# Designing a minibinder for a Priestia minor capsid protein

The target is a minor capsid protein from Priestia.

Target sequence: MSIQDFIKFLKSFVSTPLYPNAFPATAPKQSIMVEVGQGLGSRGSISDVTLTLTVRAEQMGKAESISKDVINKLDGLTDEPIGESGQIVLIKSQQLVPSYLGKSDSDNHYYMNNFRVLVND

Starting binder: SAADVLRREFRRLKRRMEEDDDDDDEEVVDDFMEVLESYWTLFRRVKKSGSREARREVRELLEDLVEELFEFEDLLEERRRRRRRRQ

Predicted complex (target, then binder):
Amino acid sequence: MSIQDFIKFLKSFVSTPLYPNAFPATAPKQSIMVEVGQGLGSRGSISDVTLTLTVRAEQMGKAESISKDVINKLDGLTDEPIGESGQIVLIKSQQLVPSYLGKSDSDNHYYMNNFRVLVND
Amino acid sequence: SAADVLRREFRRLKRRMEEDDDDDDEEVVDDFMEVLESYWTLFRRVKKSGSREARREVRELLEDLVEELFEFEDLLEERRRRRRRRQ
């Protein structure tokens, strides 16, 4: 399961632009960086990974609002297709509320959410 | 379905335990099966006319199945580690 498979999956649930591993220079001011990390690894046919979504926006309230919406839309998802032949077993938010990471020199505000993702492929 | 995946993984772990000549942990098996039965009972009800609260309960039962499965795997791995030390 590649980061591109996760990006495609996430587009069905999140309308804010999504980018793998970094905010490119051409990214809109309101955008989300997606990172896929190794959770507990594979257990039989189930992959246990960490999905990290970092939201950026010029207003703190907007960044927070987008981040909270992401939690609401992803937490508890099950039985959703991902990739060519995979399925989401479970997505569980690791946080009740987004984590504020601070403000950049460009006055962008950042909020981060971690999700535990179990995938059967 | 997610529940079918978890059930298949549970069967795999149970077969591994039997192949290792380990005694069946009745509590672990009973716990998993109880949660699975509760899940299917609620899932059928939610499919017909489920409330937001009922859908949340079905999700929580699925989370419980995951935790039961992982606890079973951890138990088997600990038993395997102990056998290696005795060799």
């Amino acid at each position: 399961m590649s980061i591109q498979d996760f990006i495609k999956f996430l587009k069905s649930f999140v309308s804010t632009p999504l980018y793998p591993n970094a905010f490119p220079a051409t990214a809109p001011k309101q955008s989300i960086m997606v990172e896929v990390g190794q959770g507990l690894g594979s257990r039989g046919s189930i992959s246990d990974v960490t999905l990290t979504l970092t939201v950026r926006a010029e207003q703190m309230g907007k960044a927070e609002s987008i981040s909270k919406d992401v939690i609401n839309k992803l937490d508890g998802l099950t039985d959703e297709p991902i990739g060519e032949s995979g399925q989401i077993v479970l997505i569980k938010s690791q946080q009740l509320v987004p984590s504020y990471l601070g403000k950049s020199d460009s006055d962008n505000h950042y909020y981060m959410n971690n999700f535990r993702v179990l995938v059967n492929d | 379905s997610a529940a079918d995946v978890l059930r298949r993984e549970f069967r795999r772990l149970k077969r591994r335990m039997e192949e290792d000549d380990d005694d069946d942990d009745e509590e672990v098996v009973d716990d998993f099966m109880e949660v699975l039965e509760s899940y299917w009972t609620l899932f059928r009800r939610v499919k017909k006319s489920g409330s937001r609260e009922a859908r949340r309960e079905v999700r929580e039962l699925l989370e419980d199945l995951v935790e039961e499965l992982f606890e079973f795997e951890d138990l088997l791995e600990e038993r395997r580690r102990r056998r290696r030390r005795r060799q």

All structures and binding changes here are computed predictions, not experimental observations.

## E63Y/E67P

On binder helix 3, Glu63 touches the target's Leu90 and forms a salt bridge with its Lys92, while Glu67 pairs with its Arg116. What is the predicted verdict on E63Y/E67P?

About neutral, and the starting binder remains the current lead. The binder docks differently, with neither new residue holding on to the target. The contacts do not explain why losing these salt bridges costs so little.

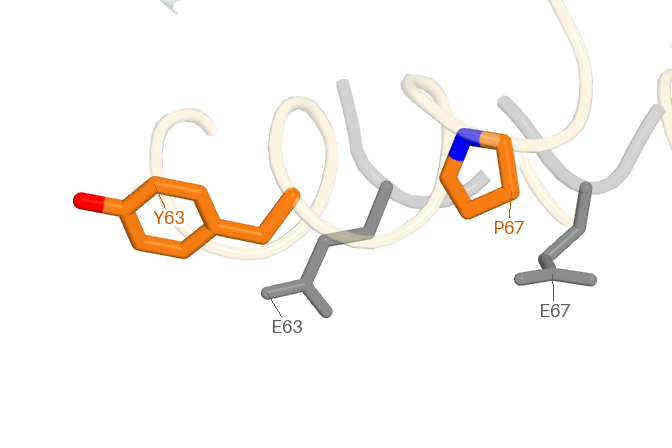
E63Y/E67P with the old binder overlaid on the new pose, old side chains gray and new ones orange; target residues, otherwise blue, are too distant to draw. Only one of the repeated predictions is pictured each time, with dashes for its possible hydrogen bonds; a bond that most other predictions lack is treated as absent in the text.

## A2I/E63V

Ala2, on binder helix 1, rests against target Val89 and makes a backbone hydrogen bond to Asp79. Glu63 pairs with target Lys92. Is A2I/E63V predicted to make the binder stickier?

No, much less sticky, and no reliable docking emerges. Isoleucine may crowd a spot suited to alanine, and valine cannot form a salt bridge.

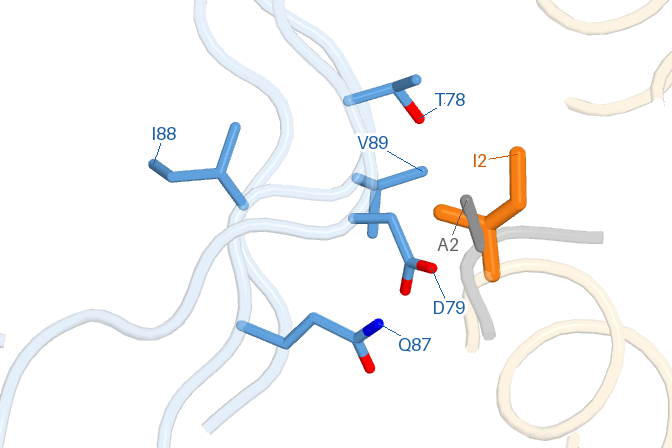
A2I beside target Asp79, Gln87 and Val89.

## E67D/E73H

On binder helix 3, Glu67 pairs with target Arg116 and Glu73 with target Arg43. Is predicted binding lower or higher after E67D/E73H?

Higher, and this becomes the current lead. Asp67 keeps its salt bridge, while His73 lies against Arg43 without one. Binder Glu63 now also reaches Arg116, and binder Phe70 trades its backbone hydrogen bond to Arg43 for contact with target Leu40 and Ile46. The shorter acid may let the helix settle more snugly, though neither edit is tested alone.

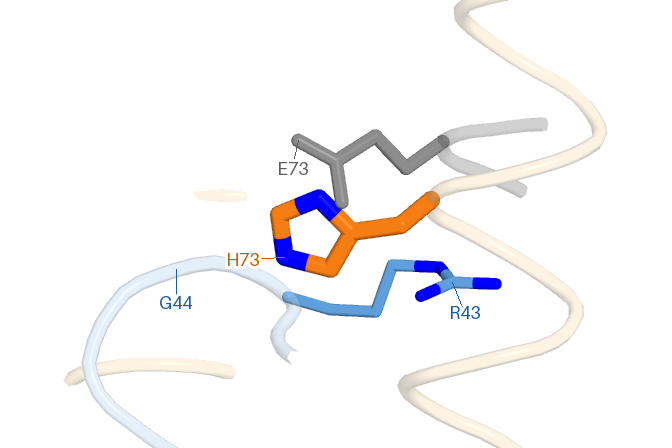
E73H near target Arg43 and Gly44, with the old binder overlaid on the new pose.

## S1T/E63Q

Binder Ser1 only grazes target Asp79 and Gln87, whereas Glu63 bridges target Lys92 and Arg116. Is modelled complex formation favoured or disfavoured by S1T/E63Q?

Disfavoured. Thr1 is as peripheral as serine, and Gln63 manages only a hydrogen bond to Arg116. Glutamine is close to glutamate in shape, so the missing charge is the likely cost in this pose.

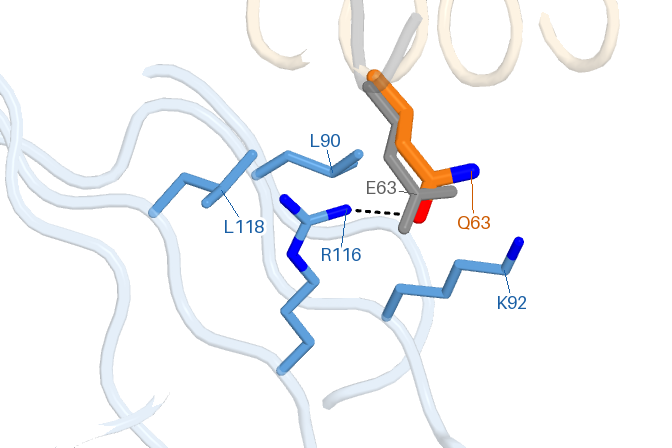
E63Q among target Leu90, Lys92, Arg116 and Leu118.

## F70E/D74Y

Phe70, on binder helix 3, nestles among target Leu40, Arg43, Ile46 and Asp48. A turn along, Asp74 pairs with Arg43. What is the predicted effect of F70E/D74Y?

A loss in binding. The binder shifts, leaving Glu70 just brushing target Lys92 and Tyr74 without a lasting partner. An acid probably suits the ring's partly hydrophobic site poorly, and tyrosine cannot replace the charge at 74.

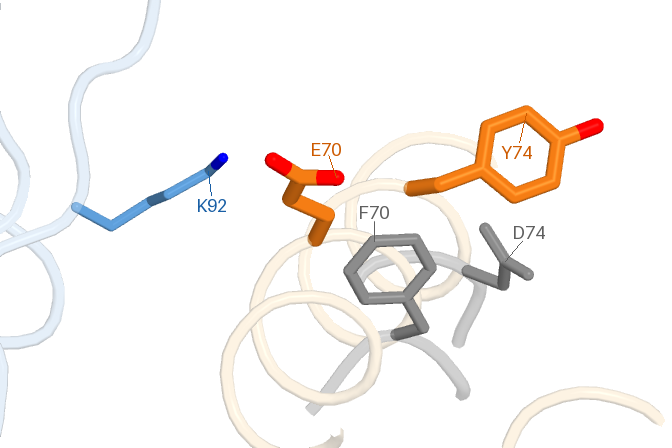
F70E/D74Y and target Lys92, with the old binder overlaid on the new pose.

## E63Y/F70D

Binder Glu63 holds target Lys92 and Arg116, and Phe70 covers the patch around target Leu40 and Ile46. What is the predicted verdict on E63Y/F70D?

Detrimental. In a changed pose, Tyr63 finds no partner and Asp70 pairs with Lys92. That salt bridge apparently cannot repay the lost ring and glutamate.

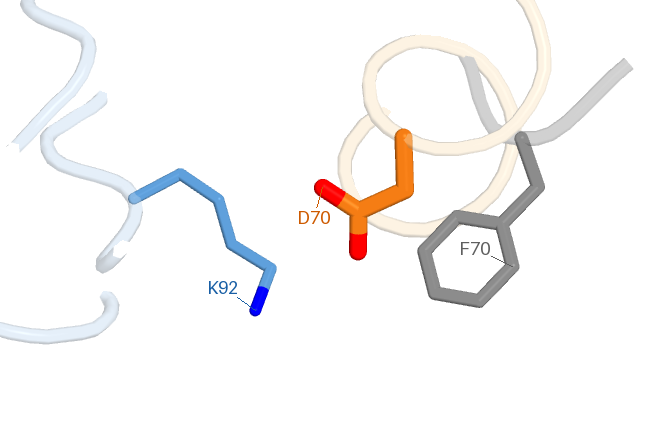
F70D and target Lys92, with the old binder overlaid on the new pose.

## V5T/E9L

On binder helix 1, Val5 touches target Ile46 and Asn120. Glu9 touches Ile46 and hydrogen-bonds to target Ser45, including its backbone. Is V5T/E9L expected to make the binder stickier?

No, far less sticky. The binder moves, and both positions lose their hold. Threonine puts a hydroxyl in a greasy contact and leucine's side chain cannot hydrogen-bond, so either could be responsible.

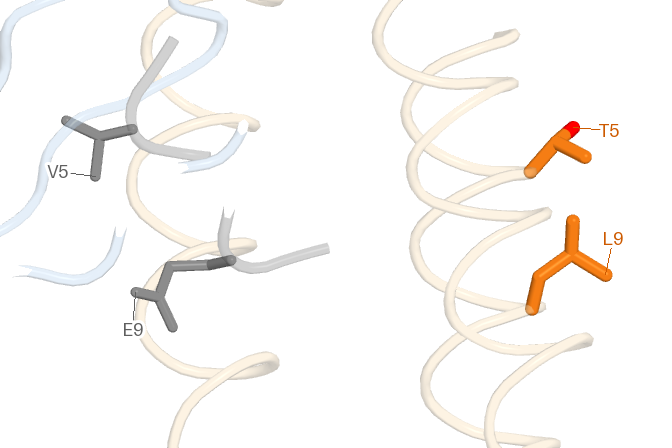
V5T/E9L with the old binder overlaid on the new pose and no target residue near enough to draw.

## V5N/R59Q

Binder Val5 meets target Ile46 and Asn120, while Arg59, on helix 3, lies against target Gly76 and Leu90. Is computed binding lower or higher after V5N/R59Q?

Much lower. The pose changes, and neither new residue stays in contact. This again suggests that a polar side chain at 5 is unwelcome, though Gln59 may contribute.

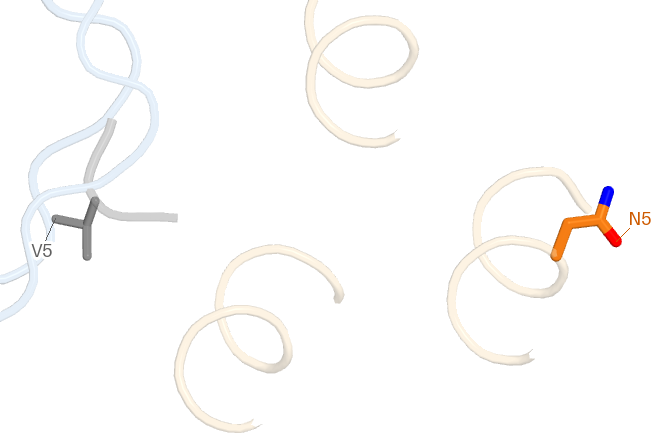
V5N with the old binder overlaid on the new pose and no target residue near enough to draw.

## A2L/F70L

Binder Ala2 touches target Val89, with backbone hydrogen bonds to Asp79 and Gln87. Phe70 sits by target Leu40, Arg43 and Ile46. Is modelled complex formation favoured or disfavoured by A2L/F70L?

Strongly disfavoured, with no dependable placement of the binder. Both edits stay hydrophobic, so shape probably matters: leucine may be too bulky at 2, or a poor substitute for the flat ring at 70.

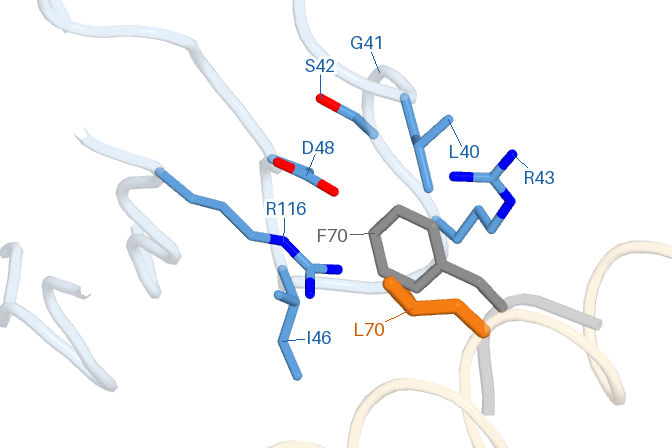
F70L among target Leu40, Arg43, Ile46 and Asp48.

## V5I/R59E

Binder Val5 contacts target Ile46 and Asn120, and Arg59 contacts target Gly76 and Leu90. What is the predicted effect of V5I/R59E?

A gain in binding, making this the current lead, with Asp67 and His73 retained. Ile5 keeps valine's partners and adds target Gln87, although binder Glu9 loses touch with Ile46. Glu59 keeps arginine's contacts but sits near the like-charged target Asp75. Fuller packing at 5 is a plausible reason, but the two edits cannot be separated.

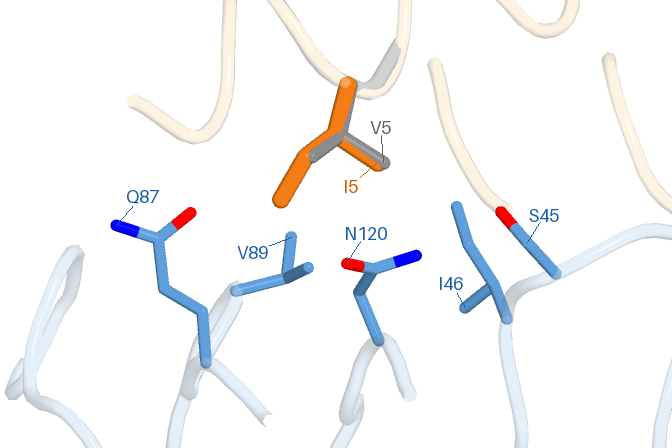
V5I beside target Ile46, Gln87, Val89 and Asn120.

## R44A/E59A

Arg44, on binder helix 2, has no regular target partner. Glu59 lies against target Gly76 and Leu90, near Asp75. What is the predicted verdict on R44A/E59A?

Detrimental. Ala44 is also out of contact, and Ala59 keeps only Gly76. Binder Phe43 leaves target Thr78, and binder Leu62 leaves target Val89 and Leu90. Lost packing seems to outweigh both relief from repulsion and new hydrogen bonds from binder Arg52 and Arg55 to target Asn72.

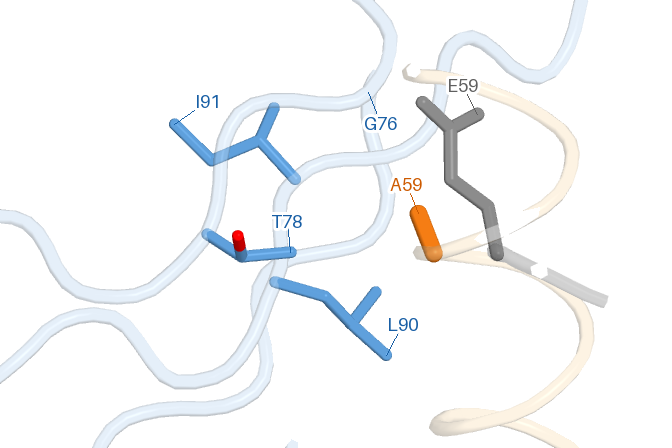
E59A near target Gly76, Thr78 and Leu90.

## L62I/E68K

On binder helix 3, Leu62 rests on target Val89 and Leu90, while Glu68 makes no consistent target contact. Is L62I/E68K predicted to make the binder stickier?

No, far less sticky, and its placement becomes uncertain. Isoleucine branches closer to the backbone and may fit this strand poorly, though the charge reversal at 68 could also matter.

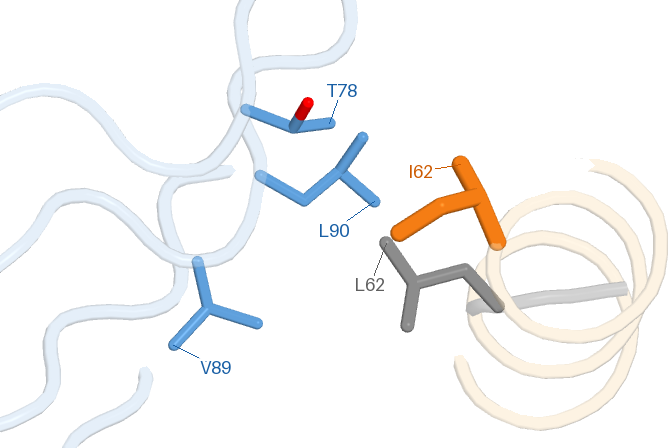
L62I beside target Thr78, Val89 and Leu90.

## I5N/E60W

Binder Ile5 touches target Ile46, Gln87 and Asn120, and Glu60, on helix 3, pairs with target Lys92. Is predicted binding lower or higher after I5N/E60W?

Much lower, with no trustworthy docking. Asparagine at 5 again accompanies a large loss, but tryptophan also removes an acid beside Lys92, so both may contribute.

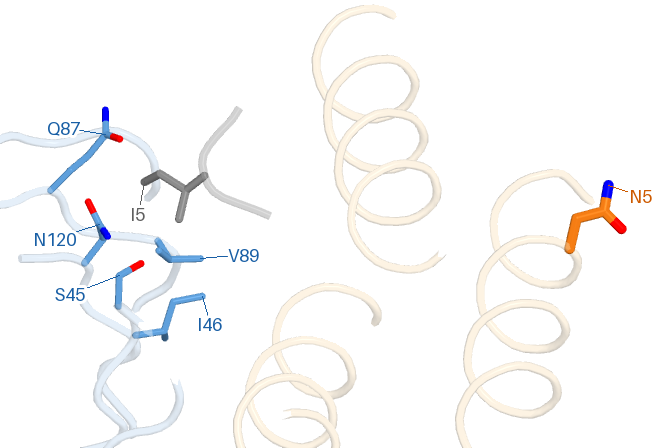
I5N near target Ile46, Gln87 and Asn120, with the variant overlaid on the earlier design's pose.

## E63D/D67L

Binder Glu63 touches target Leu90 and bridges Lys92 and Arg116. Asp67 also pairs with Arg116. Is modelled complex formation favoured or disfavoured by E63D/D67L?

Strongly disfavoured. Asp63 keeps its salt bridges but loses the close packing, and Leu67 only skims target Leu40 and Arg116. On helix 1, Ile5 loses target Ile46, while Glu9 gains it but gives up Gly44 and the hydrogen bond to Ser45's backbone. A shorter reach at 63 or the missing charge at 67 may unsettle the whole interface.

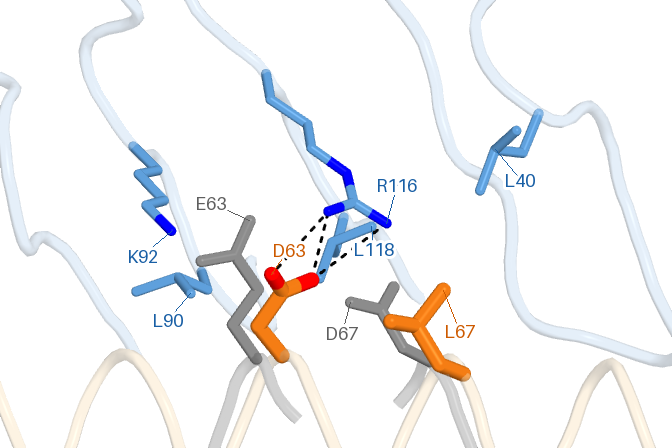
E63D/D67L near target Leu40, Leu90, Lys92 and Arg116.

## E59R/L62I

Binder Glu59 contacts target Gly76 and Leu90, and Leu62 contacts target Val89 and Leu90. What is the predicted effect of E59R/L62I?

A large loss in binding. In a different pose, Arg59 meets target Thr78 and Ile62 hardly reaches Val89. Earlier leads tolerated Arg59, and both designs with Ile62 fare badly, so isoleucine is the likelier cause.

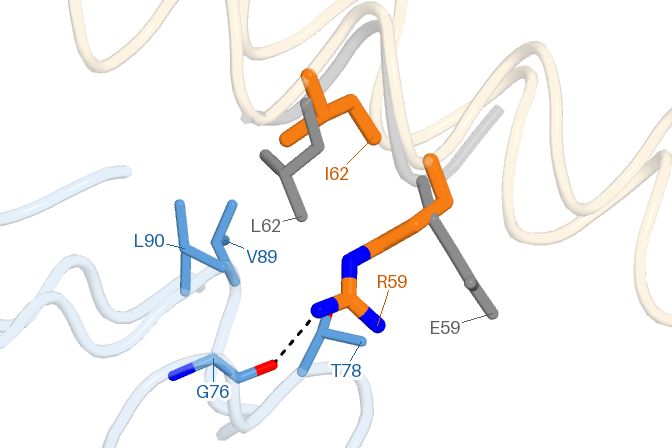
E59R/L62I near target Gly76, Thr78, Val89 and Leu90, with the old binder overlaid on the new pose.

## Y39N/E59M

Tyr39, on binder helix 2, lightly touches target Thr78. Glu59 lies on target Gly76 and Leu90, near Asp75. What is the predicted verdict on Y39N/E59M?

Strongly detrimental. Asn39 is out of contact, Met59 keeps only Leu90, and binder Leu62 loses Leu90. These modest changes do not fully explain the drop; Tyr39 may help support the binder's own fold.

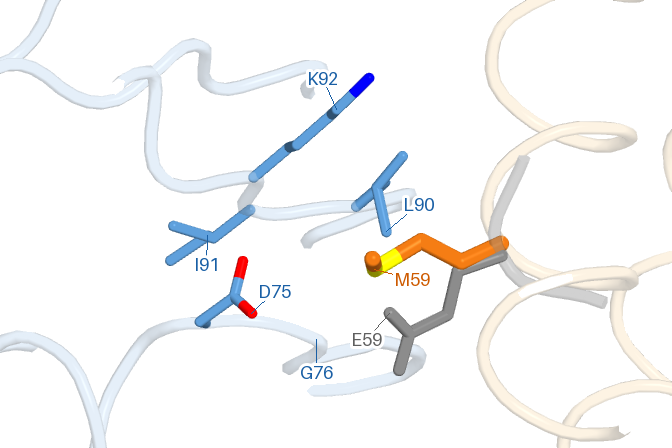
E59M near target Asp75, Gly76 and Leu90.

## What this target wants from a binder

The best design carries V5I/R59E/E67D/E73H. It is predicted to bind far better than the starting binder, with a confidently modelled interface.

Final binder: SAADILRREFRRLKRRMEEDDDDDDEEVVDDFMEVLESYWTLFRRVKKSGSREARREVEELLEDLVDELFEFHDLLEERRRRRRRRQ

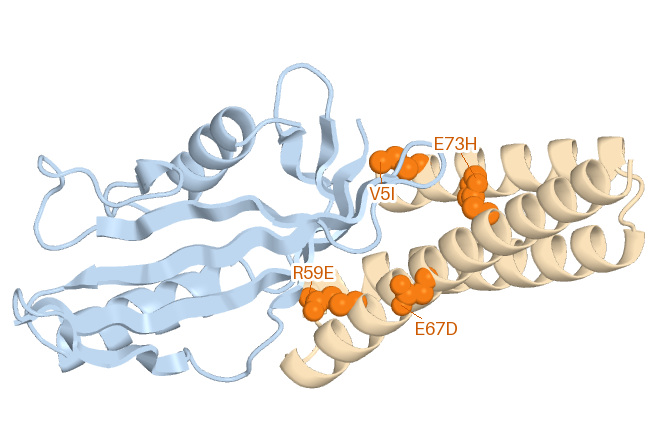
The final complex, target pale blue and binder pale orange, with side chains changed from the start shown as orange spheres.

Because the edits come in pairs, each positional preference is an inference. On binder helix 1, the predictions favour a small Ala2 against target Val89, a hydrophobic Ile5 against Ile46, and Glu9 hydrogen-bonding to Ser45.

On helix 3, they favour Leu62 on target Val89 and Leu90, and the ring of Phe70 among Leu40, Arg43 and Ile46. Acids meet the target's positive charges: binder Glu60 and Glu63 at Lys92, Glu63 and Asp67 at Arg116, and Asp74 at Arg43. Histidine serves at 73, and either glutamate or arginine at 59. Binder Val66 on target Leu118 and helix 2's Phe43 on target Thr78 complete the interface but are never edited.

The predictions argue against bulk at binder position 2, polar residues at 5, isoleucine at 62 and losing the ring at 70. In the favoured pose, they also discourage shortening Glu63 or removing the acids that face target Lys92 and Arg116.